Walking Through a Minibinder for a VapC-Family Toxin

The surface we are covering belongs to a VapC-family toxin from Sphingomonadales, the toxin half of a type II toxin-antitoxin system. It is built mostly from helices, with a few loop residues at its edges, and its character is mixed. Trp9, Phe13, Leu20 and Ile54 offer greasy patches, Asp21, Glu53 and Asp57 bring negative charge, and His12, Gln26 and Ser49 can form hydrogen bonds. Gly15, Asp17, Arg30 and Asn48 lie in the loops.

Target sequence: MIIIDTSTWVDHFRGIDTLLDSPPVQSVRRLLHPFVYGELLLSGLPKNSAVREILQDLQMAPIAEPSEVAAFIEWAGLAGTGVGYVDAHLLVSARMLENGRLLTQDRNLMAQAQRLDMAYQP

The starting binder is a small helical protein of 64 residues, and its first helix makes most of the contacts. Each mutant below is built on the best design so far, which we call the parent.

Starting binder: MSREEIVERVARELAFNLRTILARLVVKTGKSQEEVVKSPEFIEKAEKKIDEYSEELKEELKSA

The predicted pose of the binder on its target:
Amino acid sequence: MIIIDTSTWVDHFRGIDTLLDSPPVQSVRRLLHPFVYGELLLSGLPKNSAVREILQDLQMAPIAEPSEVAAFIEWAGLAGTGVGYVDAHLLVSARMLENGRLLTQDRNLMAQAQRLDMAYQP
Amino acid sequence: MSREEIVERVARELAFNLRTILARLVVKTGKSQEEVVKSPEFIEKAEKKIDEYSEELKEELKSA
């Protein structure tokens, strides 16, 4: 199972790359994180009904408690790495899943996901 | 994987790809979804994608 970050969804819908079109990525179960959905709503992309239909067909990822994310930020040494708070939530939510991984193209988040052995690399 | 599971997977992947083509063209052109689904560009891209997945399905079913 994989969680996909907001910028990867935005790049997909804008046609910047074909990563999510690829067979390896389509062969895994993709979860929508509720905070990613909120960020996508703010982007305005789900006003497009084809975008909304794609997002609505996805299983939702679990949300970690704020205290659990705070403990993870400290334990994993995420301070000063350029990783945002939503990104930290994505990492913790991925750890809550059986064999959960994070798919991202953001340089800072990828570096931390790789270091933590949590990066999905098709 | 059973033949039924192969067909279901290929169908879901094709649906995702067709919705993606539509979403991208709406974003690119700013036209309504109703206008885009009738456009030659959508029809051409959709037909190409359907052909690709039809060949994938045939190959996988030969191996099942």

The structures are computed, and every effect on binding described here is likewise a structure model's prediction, not a laboratory result.

If we introduce Ala23Leu, what we will see is much looser predicted binding than in the parent, which therefore stays as it is. Residue 23 sits in the binder's first helix. In the parent, its backbone hydrogen-bonds to the target's Asn48, and its small side chain rests on the target's Ala50. With leucine, the model no longer settles on a reliable placement, so we cannot list new contacts. A likely reason is size: leucine is much bulkier than alanine, and there may be no room for it here.

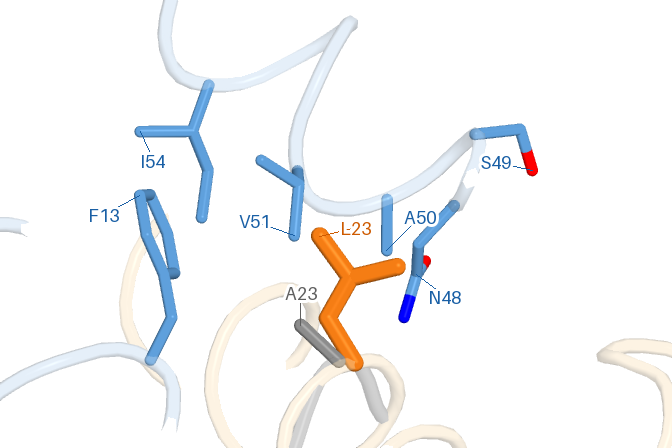
Ala23Leu laid onto the parent's pose, with the old side chain in gray, the new one in orange and target residues including Asn48, Ala50 and Ile54 in blue. The close-ups each come from a single predicted structure, whose polar contacts are dashed; the text counts only contacts that most of the models share.

As for Phe16Asn/Gln33Lys, the binder ends up binding about as well as before in the prediction, and the parent is kept. Phe16, in the first helix, packs against the target's Trp9, His12, Leu20 and Ile54; Asn16 instead hydrogen-bonds to the target's Gln26. Gln33, in the second helix, uses its side chain to hydrogen-bond to Ser49 and to the backbone of Ala50. Lys33 packs on Ala50 and forms a salt bridge with Glu53. Elsewhere, the binder's Asn17 loses its bond to Gln26 and Arg19 loses its contacts with Glu53. One plausible reading is that the new polar and charged contacts offset the lost aromatic packing, but the pair cannot tell us what either mutation does alone.

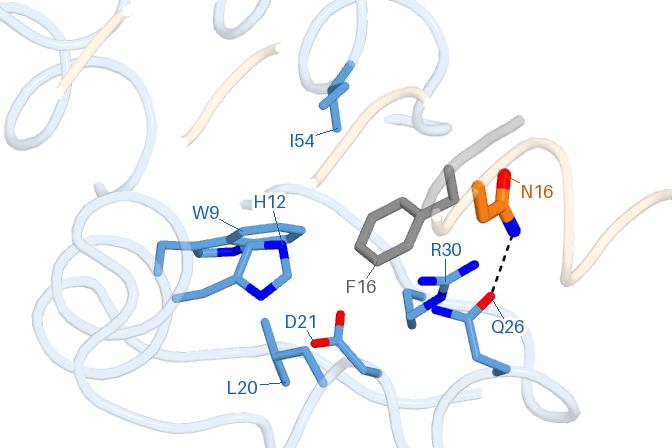
Phe16Asn, shown with the target's Trp9, His12, Leu20, Gln26 and Ile54.

Arg24Lys/Val26Thr leaves the binder a much weaker one by prediction, so the parent stands. Both residues are in the first helix. Arg24 is the parent's busiest side chain: it hydrogen-bonds to His12 and to the backbone of His12 and Asp17, packs on His12, Phe13 and Gly15, and forms a salt bridge with Asp21. Val26 packs on Asn48. The mutant has no reliably modelled pose. Lysine keeps the positive charge but has fewer groups for hydrogen bonding, which may be part of the trouble, though threonine could share the blame.

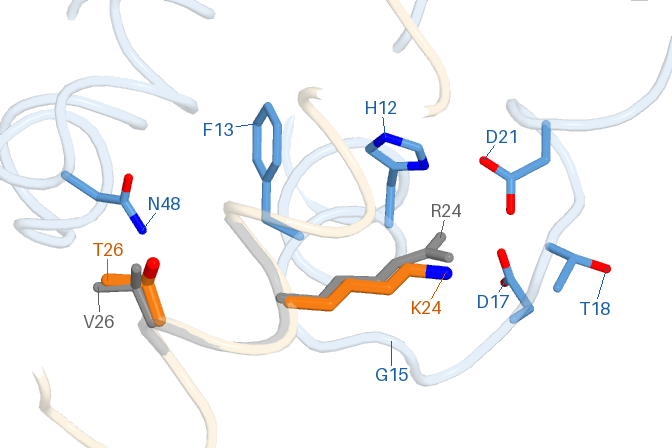
Arg24Lys/Val26Thr laid onto the parent's pose, near the target's His12, Phe13, Asp17, Asp21 and Asn48.

Phe16Glu/Leu22Ile renders the binder far less potent at binding the target, according to the model, and neither mutation is carried forward. Phe16 again gives up its packing on Trp9, His12, Leu20 and Ile54, while Leu22, also in the first helix, had packed on the target's Ala50. What replaces these contacts is unclear, because the pose is not dependable. Glutamate puts a negative charge where an aromatic ring met largely nonpolar neighbors, and that is a probable cost. The part played by isoleucine remains open.

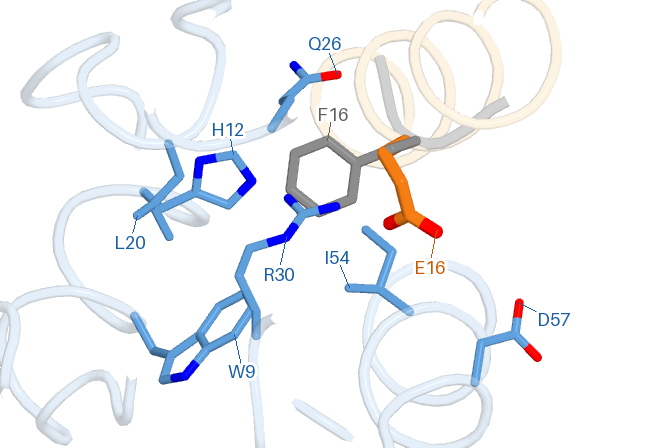
Phe16Glu laid onto the parent's pose, facing the target's Trp9, His12, Leu20, Gln26 and Ile54.

Adding Arg19Tyr/Gln33Asn to the binder should make binding weaker, a plain predicted loss, and the parent is unchanged. Arg19 lies in the first helix, where it packs on the target's Glu53 and Ile54 and forms salt bridges with Glu53 and Asp57. Gln33 holds Ser49 and the backbone of Ala50 from the second helix. The model places neither new side chain with confidence, so the contacts do not explain the result or divide it between the two mutations.

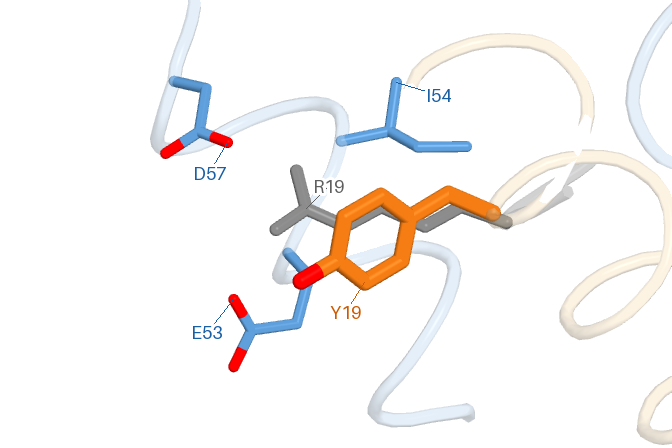
Arg19Tyr, beside the target's Glu53, Ile54 and Asp57.

If we introduce Arg19Leu, what we will see is tighter binding in the prediction, a plain gain, and this mutant becomes the parent. Leu19 still packs on the target's Glu53 and Ile54, but the salt bridges to Glu53 and Asp57 are gone. As this is a single mutation, the predicted gain belongs to it. Leucine's nonpolar side chain probably suits Ile54 well enough to outweigh the lost charge pairs.

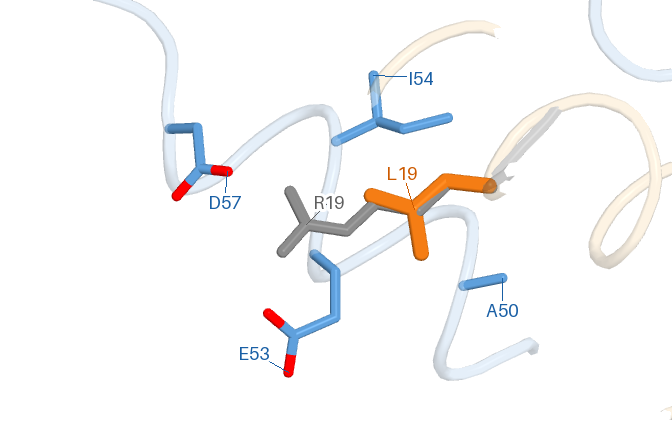
Arg19Leu, with the target's Ala50, Glu53, Ile54 and Asp57.

As for Phe16Glu/Arg24Lys, the binder ends up binding far worse in the model than the new parent, which is retained. In this parent Phe16 also packs on the target's Arg30, in addition to Trp9, His12, Leu20 and Ile54, and Arg24 keeps its hydrogen bonds, packing and salt bridge to Asp21. The mutant's own contacts cannot be read reliably. Replacing an aromatic ring with a charged group is again a likely problem, but the lysine was changed at the same time.

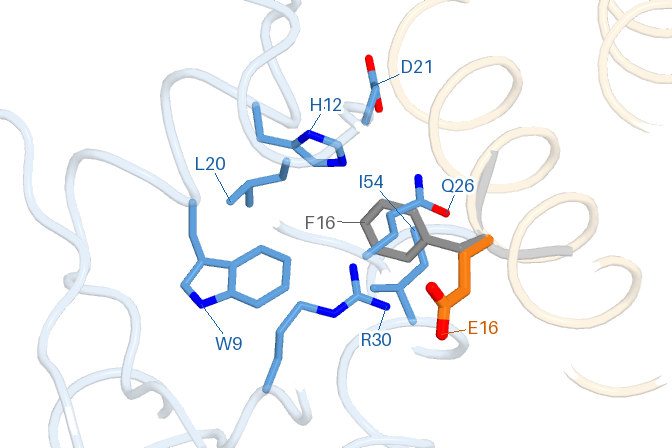
Phe16Glu laid onto the parent's pose, among the target's Trp9, His12, Leu20, Arg30 and Ile54.

Arg24Tyr leaves the binder a far weaker binder by prediction, and we keep the parent. Here the mutation stands alone, so the predicted loss can be assigned to residue 24. Arginine had bonded to His12 and to the backbone of His12 and Asp17, packed on His12, Phe13 and Gly15, and paired with the acidic Asp21. No trustworthy pose shows what tyrosine does instead. It has no positive charge to offer Asp21, which probably matters.

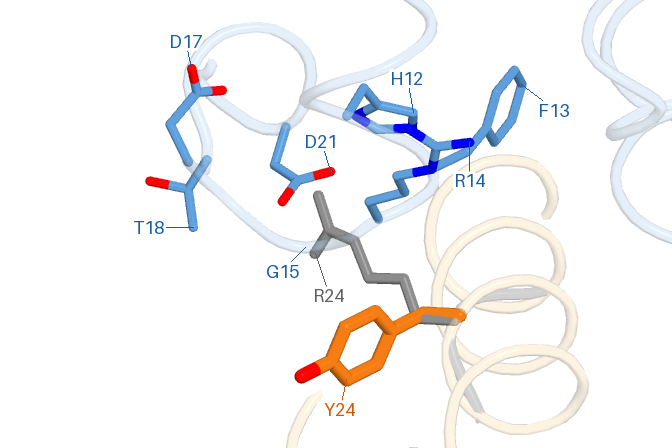
Arg24Tyr laid onto the parent's pose, near the target's His12, Phe13, Gly15, Asp17 and Asp21.

Phe16Tyr/Leu19Arg renders the binder much less potent at binding the target in the prediction, so the parent holds. Leu19 had packed on Glu53 and Ile54, and Phe16 on Trp9, His12, Leu20, Arg30 and Ile54; the new pose is uncertain. There is a useful comparison, though. Leu19Arg simply restores the starting residue, and the earlier step between these two residues was smaller than this drop. Tyr16 therefore probably adds a predicted cost of its own, perhaps because its hydroxyl group is poorly accommodated.

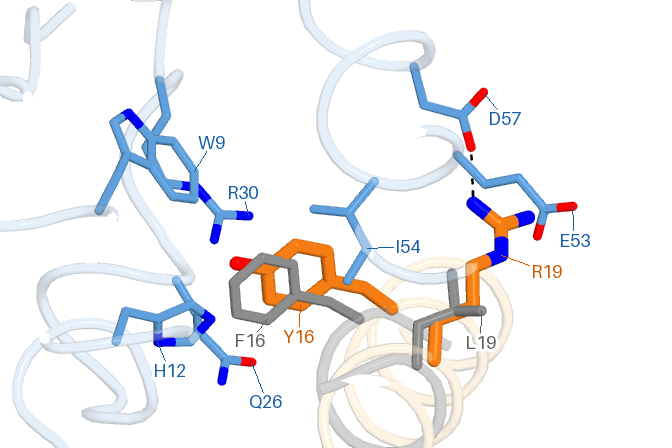
Phe16Tyr/Leu19Arg, with the target's Trp9, His12, Arg30, Glu53, Ile54 and Asp57.

Adding Phe16Ala/Asn17Phe to the binder should make binding much weaker, the model suggests, and the parent carries on. Phe16 supplies broad packing, while its neighbor Asn17 hydrogen-bonds to the target's Gln26. Neither replacement is confidently placed. Alanine is far smaller than phenylalanine and would be expected to fill less of the space beside Trp9 and Leu20. How much Phe17 contributes cannot be separated.

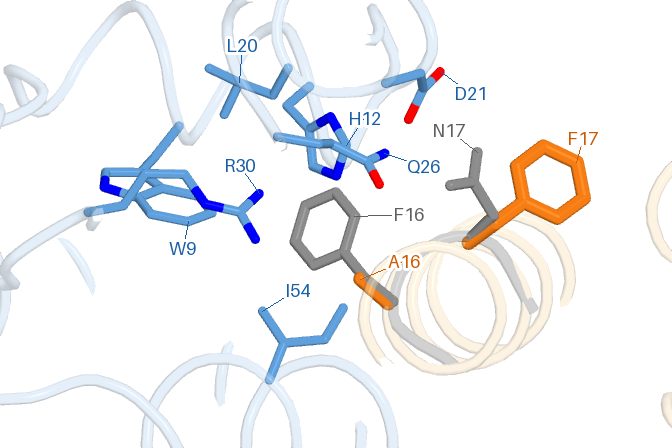
Phe16Ala/Asn17Phe laid onto the parent's pose, near the target's Trp9, His12, Leu20, Gln26 and Ile54.

If we introduce Leu22Trp, what we will see is far looser predicted binding, and the parent remains. Tested alone, Trp22 still packs on the target's Ala50, just as leucine did. Around it, the binder's Val27 gains packing on Arg14, and Gln33 loses its hydrogen bond to the backbone of Ala50. These modest changes do not fully explain so large a drop; tryptophan's bulk may simply be too much here.

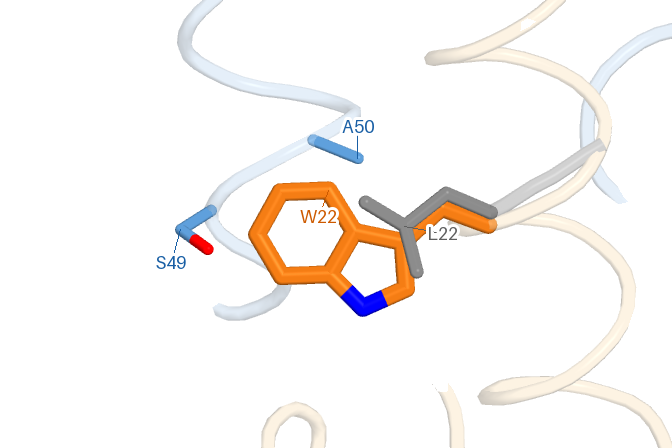
Leu22Trp, over the target's Ser49 and Ala50.

As for Thr20Ser/Arg24Lys, the binder ends up binding worse in the prediction, a plain loss, and the parent is kept. Thr20, in the first helix, both hydrogen-bonds to and packs on the target's His12; Ser20 keeps only the hydrogen bond. Lys24 keeps its packing on His12, Phe13 and Gly15 and its salt bridge with Asp21, but loses arginine's hydrogen bonds to His12 and to the backbone of His12 and Asp17. The binder's Tyr53, in the third helix, also drops its bond to Gln26. Having fewer hydrogen-bonding groups than arginine probably counts against lysine, though Ser20 may contribute.

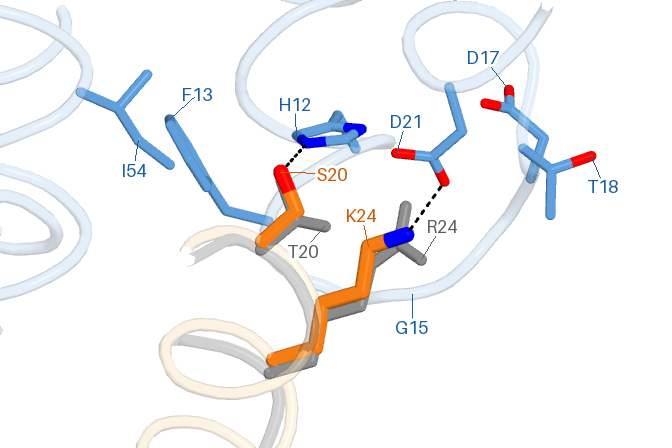
Thr20Ser/Arg24Lys, around the target's His12, Phe13, Gly15, Asp17 and Asp21.

Phe16Lys leaves the binder a far weaker one in the model, and the parent is not replaced. With nothing else changed, the predicted loss belongs to residue 16. Phenylalanine had packed on Trp9, His12, Leu20, Arg30 and Ile54, whereas lysine has no dependable placement. A charged side chain is likely a poor substitute for an aromatic one among these neighbors.

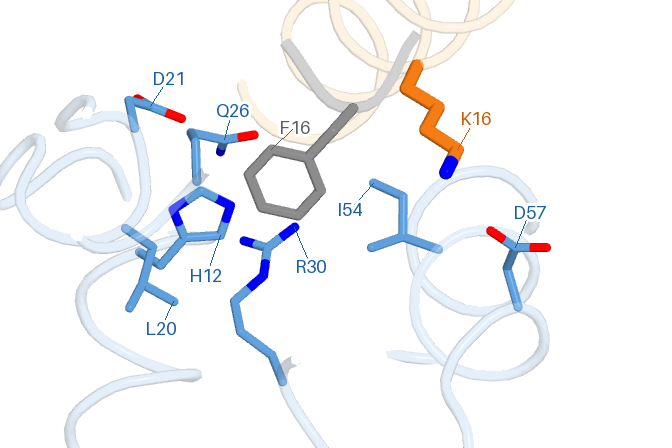
Phe16Lys, near the target's His12, Leu20, Asp21, Gln26 and Ile54.

Asn17Phe/Gln33Gly renders the binder far less potent at binding the target, as modelled, and the parent stays in place. Asn17 had bonded to Gln26, and Gln33 to Ser49 and the backbone of Ala50. The mutant's pose is too uncertain to show what remains. Phenylalanine's side chain cannot hydrogen-bond to Gln26 as asparagine does, which may hurt, but the glycine prevents a clean verdict.

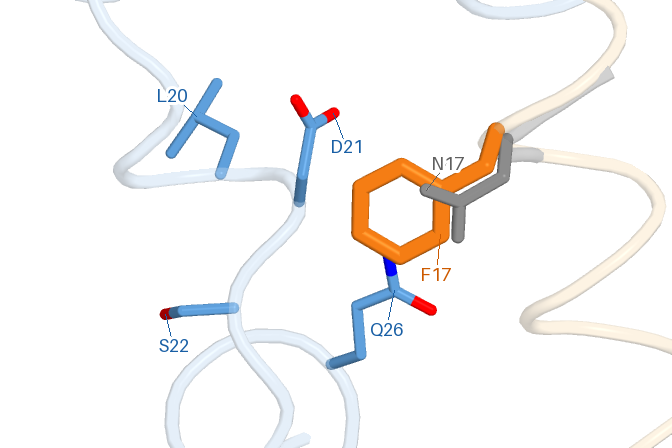
Asn17Phe laid onto the parent's pose, beside the target's Leu20, Asp21, Ser22 and Gln26.

Adding Glu13Met/Tyr53Lys to the binder should make binding tighter, a plain predicted gain, and both mutations enter the new parent. Glu13, in the first helix, packs on the target's Gln26; Met13 packs on Pro23 as well. Tyr53 had hydrogen-bonded to Gln26, while Lys53 makes no lasting contact with the target. Methionine's nonpolar side chain probably suits Pro23, but the gain belongs to the pair, since neither mutation was tested alone.

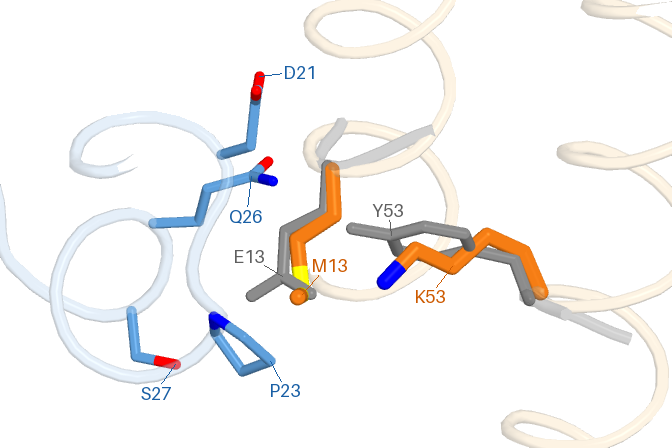
Glu13Met/Tyr53Lys, near the target's Asp21, Pro23, Gln26 and Ser27.

If we introduce Phe16Gln/Leu19Met, what we will see is much looser binding, by prediction, than in this parent, which is kept. Phe16 now packs on Gln26 as well as Trp9, His12, Leu20, Arg30 and Ile54, and Leu19 packs on Ala50, Glu53 and Ile54. No reliable pose shows how the replacements sit. Glutamine lacks the aromatic ring that covers this patch, a probable weakness, while methionine's effect stays unresolved.

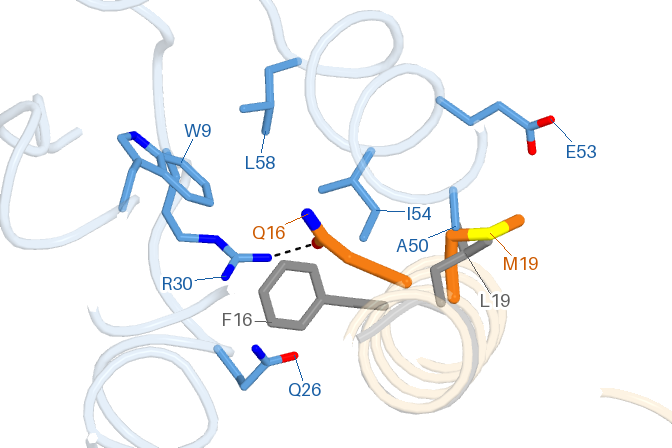
Phe16Gln/Leu19Met, with the target's Trp9, Gln26, Arg30, Ala50, Glu53 and Ile54.

As for Leu19Tyr/Val27Tyr, the binder ends up binding far worse in the computed result, and the parent persists. Yet Tyr19 still packs on Ala50, Glu53 and Ile54, and Tyr27, also in the first helix, still packs on the target's Arg14, as valine did. The one listed loss is the binder's Arg24 packing on Phe13. The contacts do not account for so large a drop, and the two tyrosines cannot be separated.

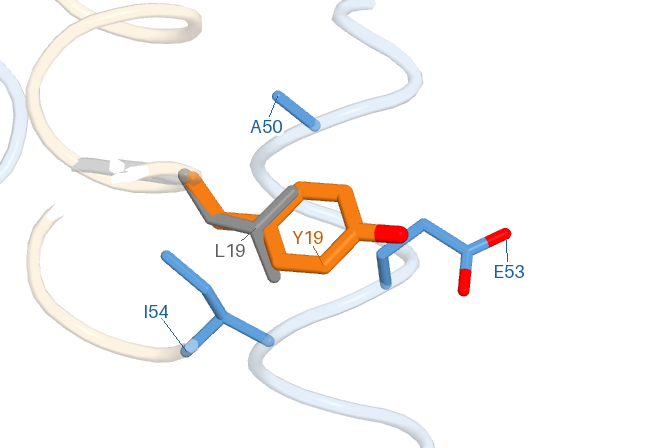
Leu19Tyr, against the target's Ala50, Glu53 and Ile54.

Val27Ile/Gln33Ala leaves the binder a stronger binder by prediction, a plain gain, and the mutant becomes the parent. Ile27 packs on the target's Phe13 instead of Arg14. Ala33 gives up both of glutamine's hydrogen bonds and keeps only a marginal touch on Ser49. Meanwhile, the binder's Arg12 gains a salt bridge with Asp57, and Arg24 stops packing on Phe13. Nonpolar isoleucine is a natural match for Phe13, which may help, though the credit must be shared with alanine.

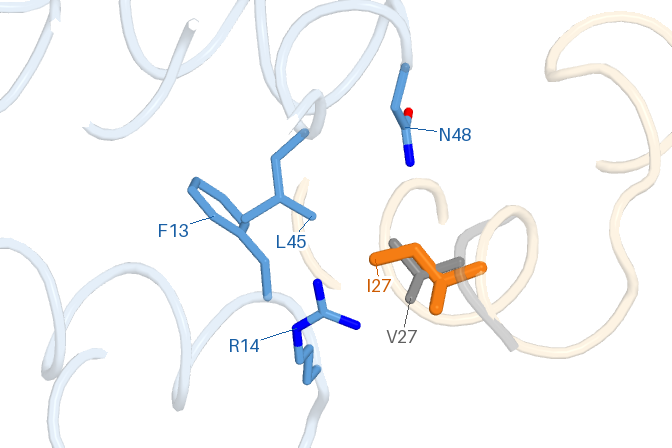
Val27Ile, with the target's Phe13, Arg14, Leu45 and Asn48.

Asn17Pro/Arg24Val renders the binder far less potent at binding the target in the model, so the parent is retained. Pro17 makes only slight contact with Asp21 and Gln26, without asparagine's hydrogen bond. Val24 packs on Phe13, Arg14 and Gly15 but loses the hydrogen bonds to His12 and Asp17 and the salt bridge with Asp21. Lys53 gains bonds to Gln26 and the backbone of Asp21, while Arg12 loses Asp57 and Met13 loses Gln26. Valine has neither charge nor hydrogen-bonding groups in its side chain, a likely handicap, but proline changed too.

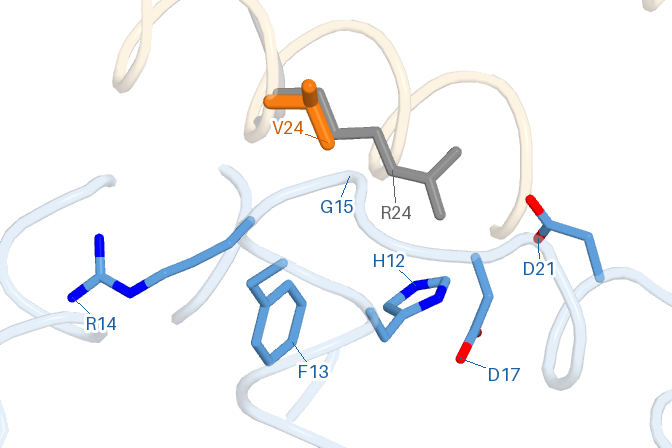
Arg24Val, near the target's His12, Phe13, Gly15, Asp17 and Asp21.

That was the last mutant, and the parent it was compared with is the best design overall. It carries Glu13Met, Arg19Leu, Val27Ile, Gln33Ala and Tyr53Lys, and it is predicted to bind far better than the starting binder.

Final binder: MSREEIVERVARMLAFNLLTILARLVIKTGKSAEEVVKSPEFIEKAEKKIDEKSEELKEELKSA

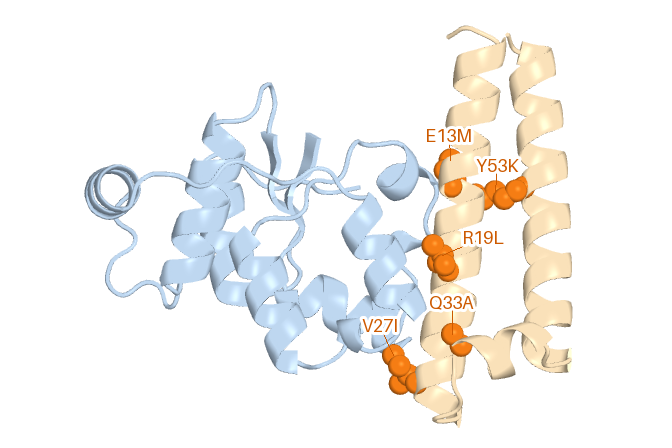
The whole final complex, with the target in pale blue, the binder in pale orange and the side chains that differ from the start as orange spheres.

What does this target want from a binder? The predictions favor a first helix that combines nonpolar packing with a few well-placed polar contacts. Position 16 wants phenylalanine to cover Trp9, Leu20 and Ile54. Lysine alone is predicted to be very costly, and most other replacements fail in company; asparagine holds level only alongside Lys33. Position 24 wants arginine, for both its charge toward Asp21 and its hydrogen bonds to His12 and Asp17. Tyrosine alone does badly, and lysine and valine appear only in losing pairs.

Position 19 favors leucine over arginine against Ile54, while tyrosine and methionine remain doubtful because they were tested with partners. Positions 22 and 23 want to stay leucine and alanine beside Ala50, as extra bulk at either is predicted to be harmful. Asparagine at 17, bonding to Gln26, and threonine at 20, meeting His12, look worth keeping, though neither was tested alone. Methionine at 13 and isoleucine at 27 are promising nonpolar choices, each with credit shared with a partner. Position 33 seems more forgiving: its hydrogen bonds can be lost when Ile27 and Ala33 arrive together. Above all, the predictions advise against placing charge at 16, removing arginine from 24, or crowding the helix where it meets Ala50.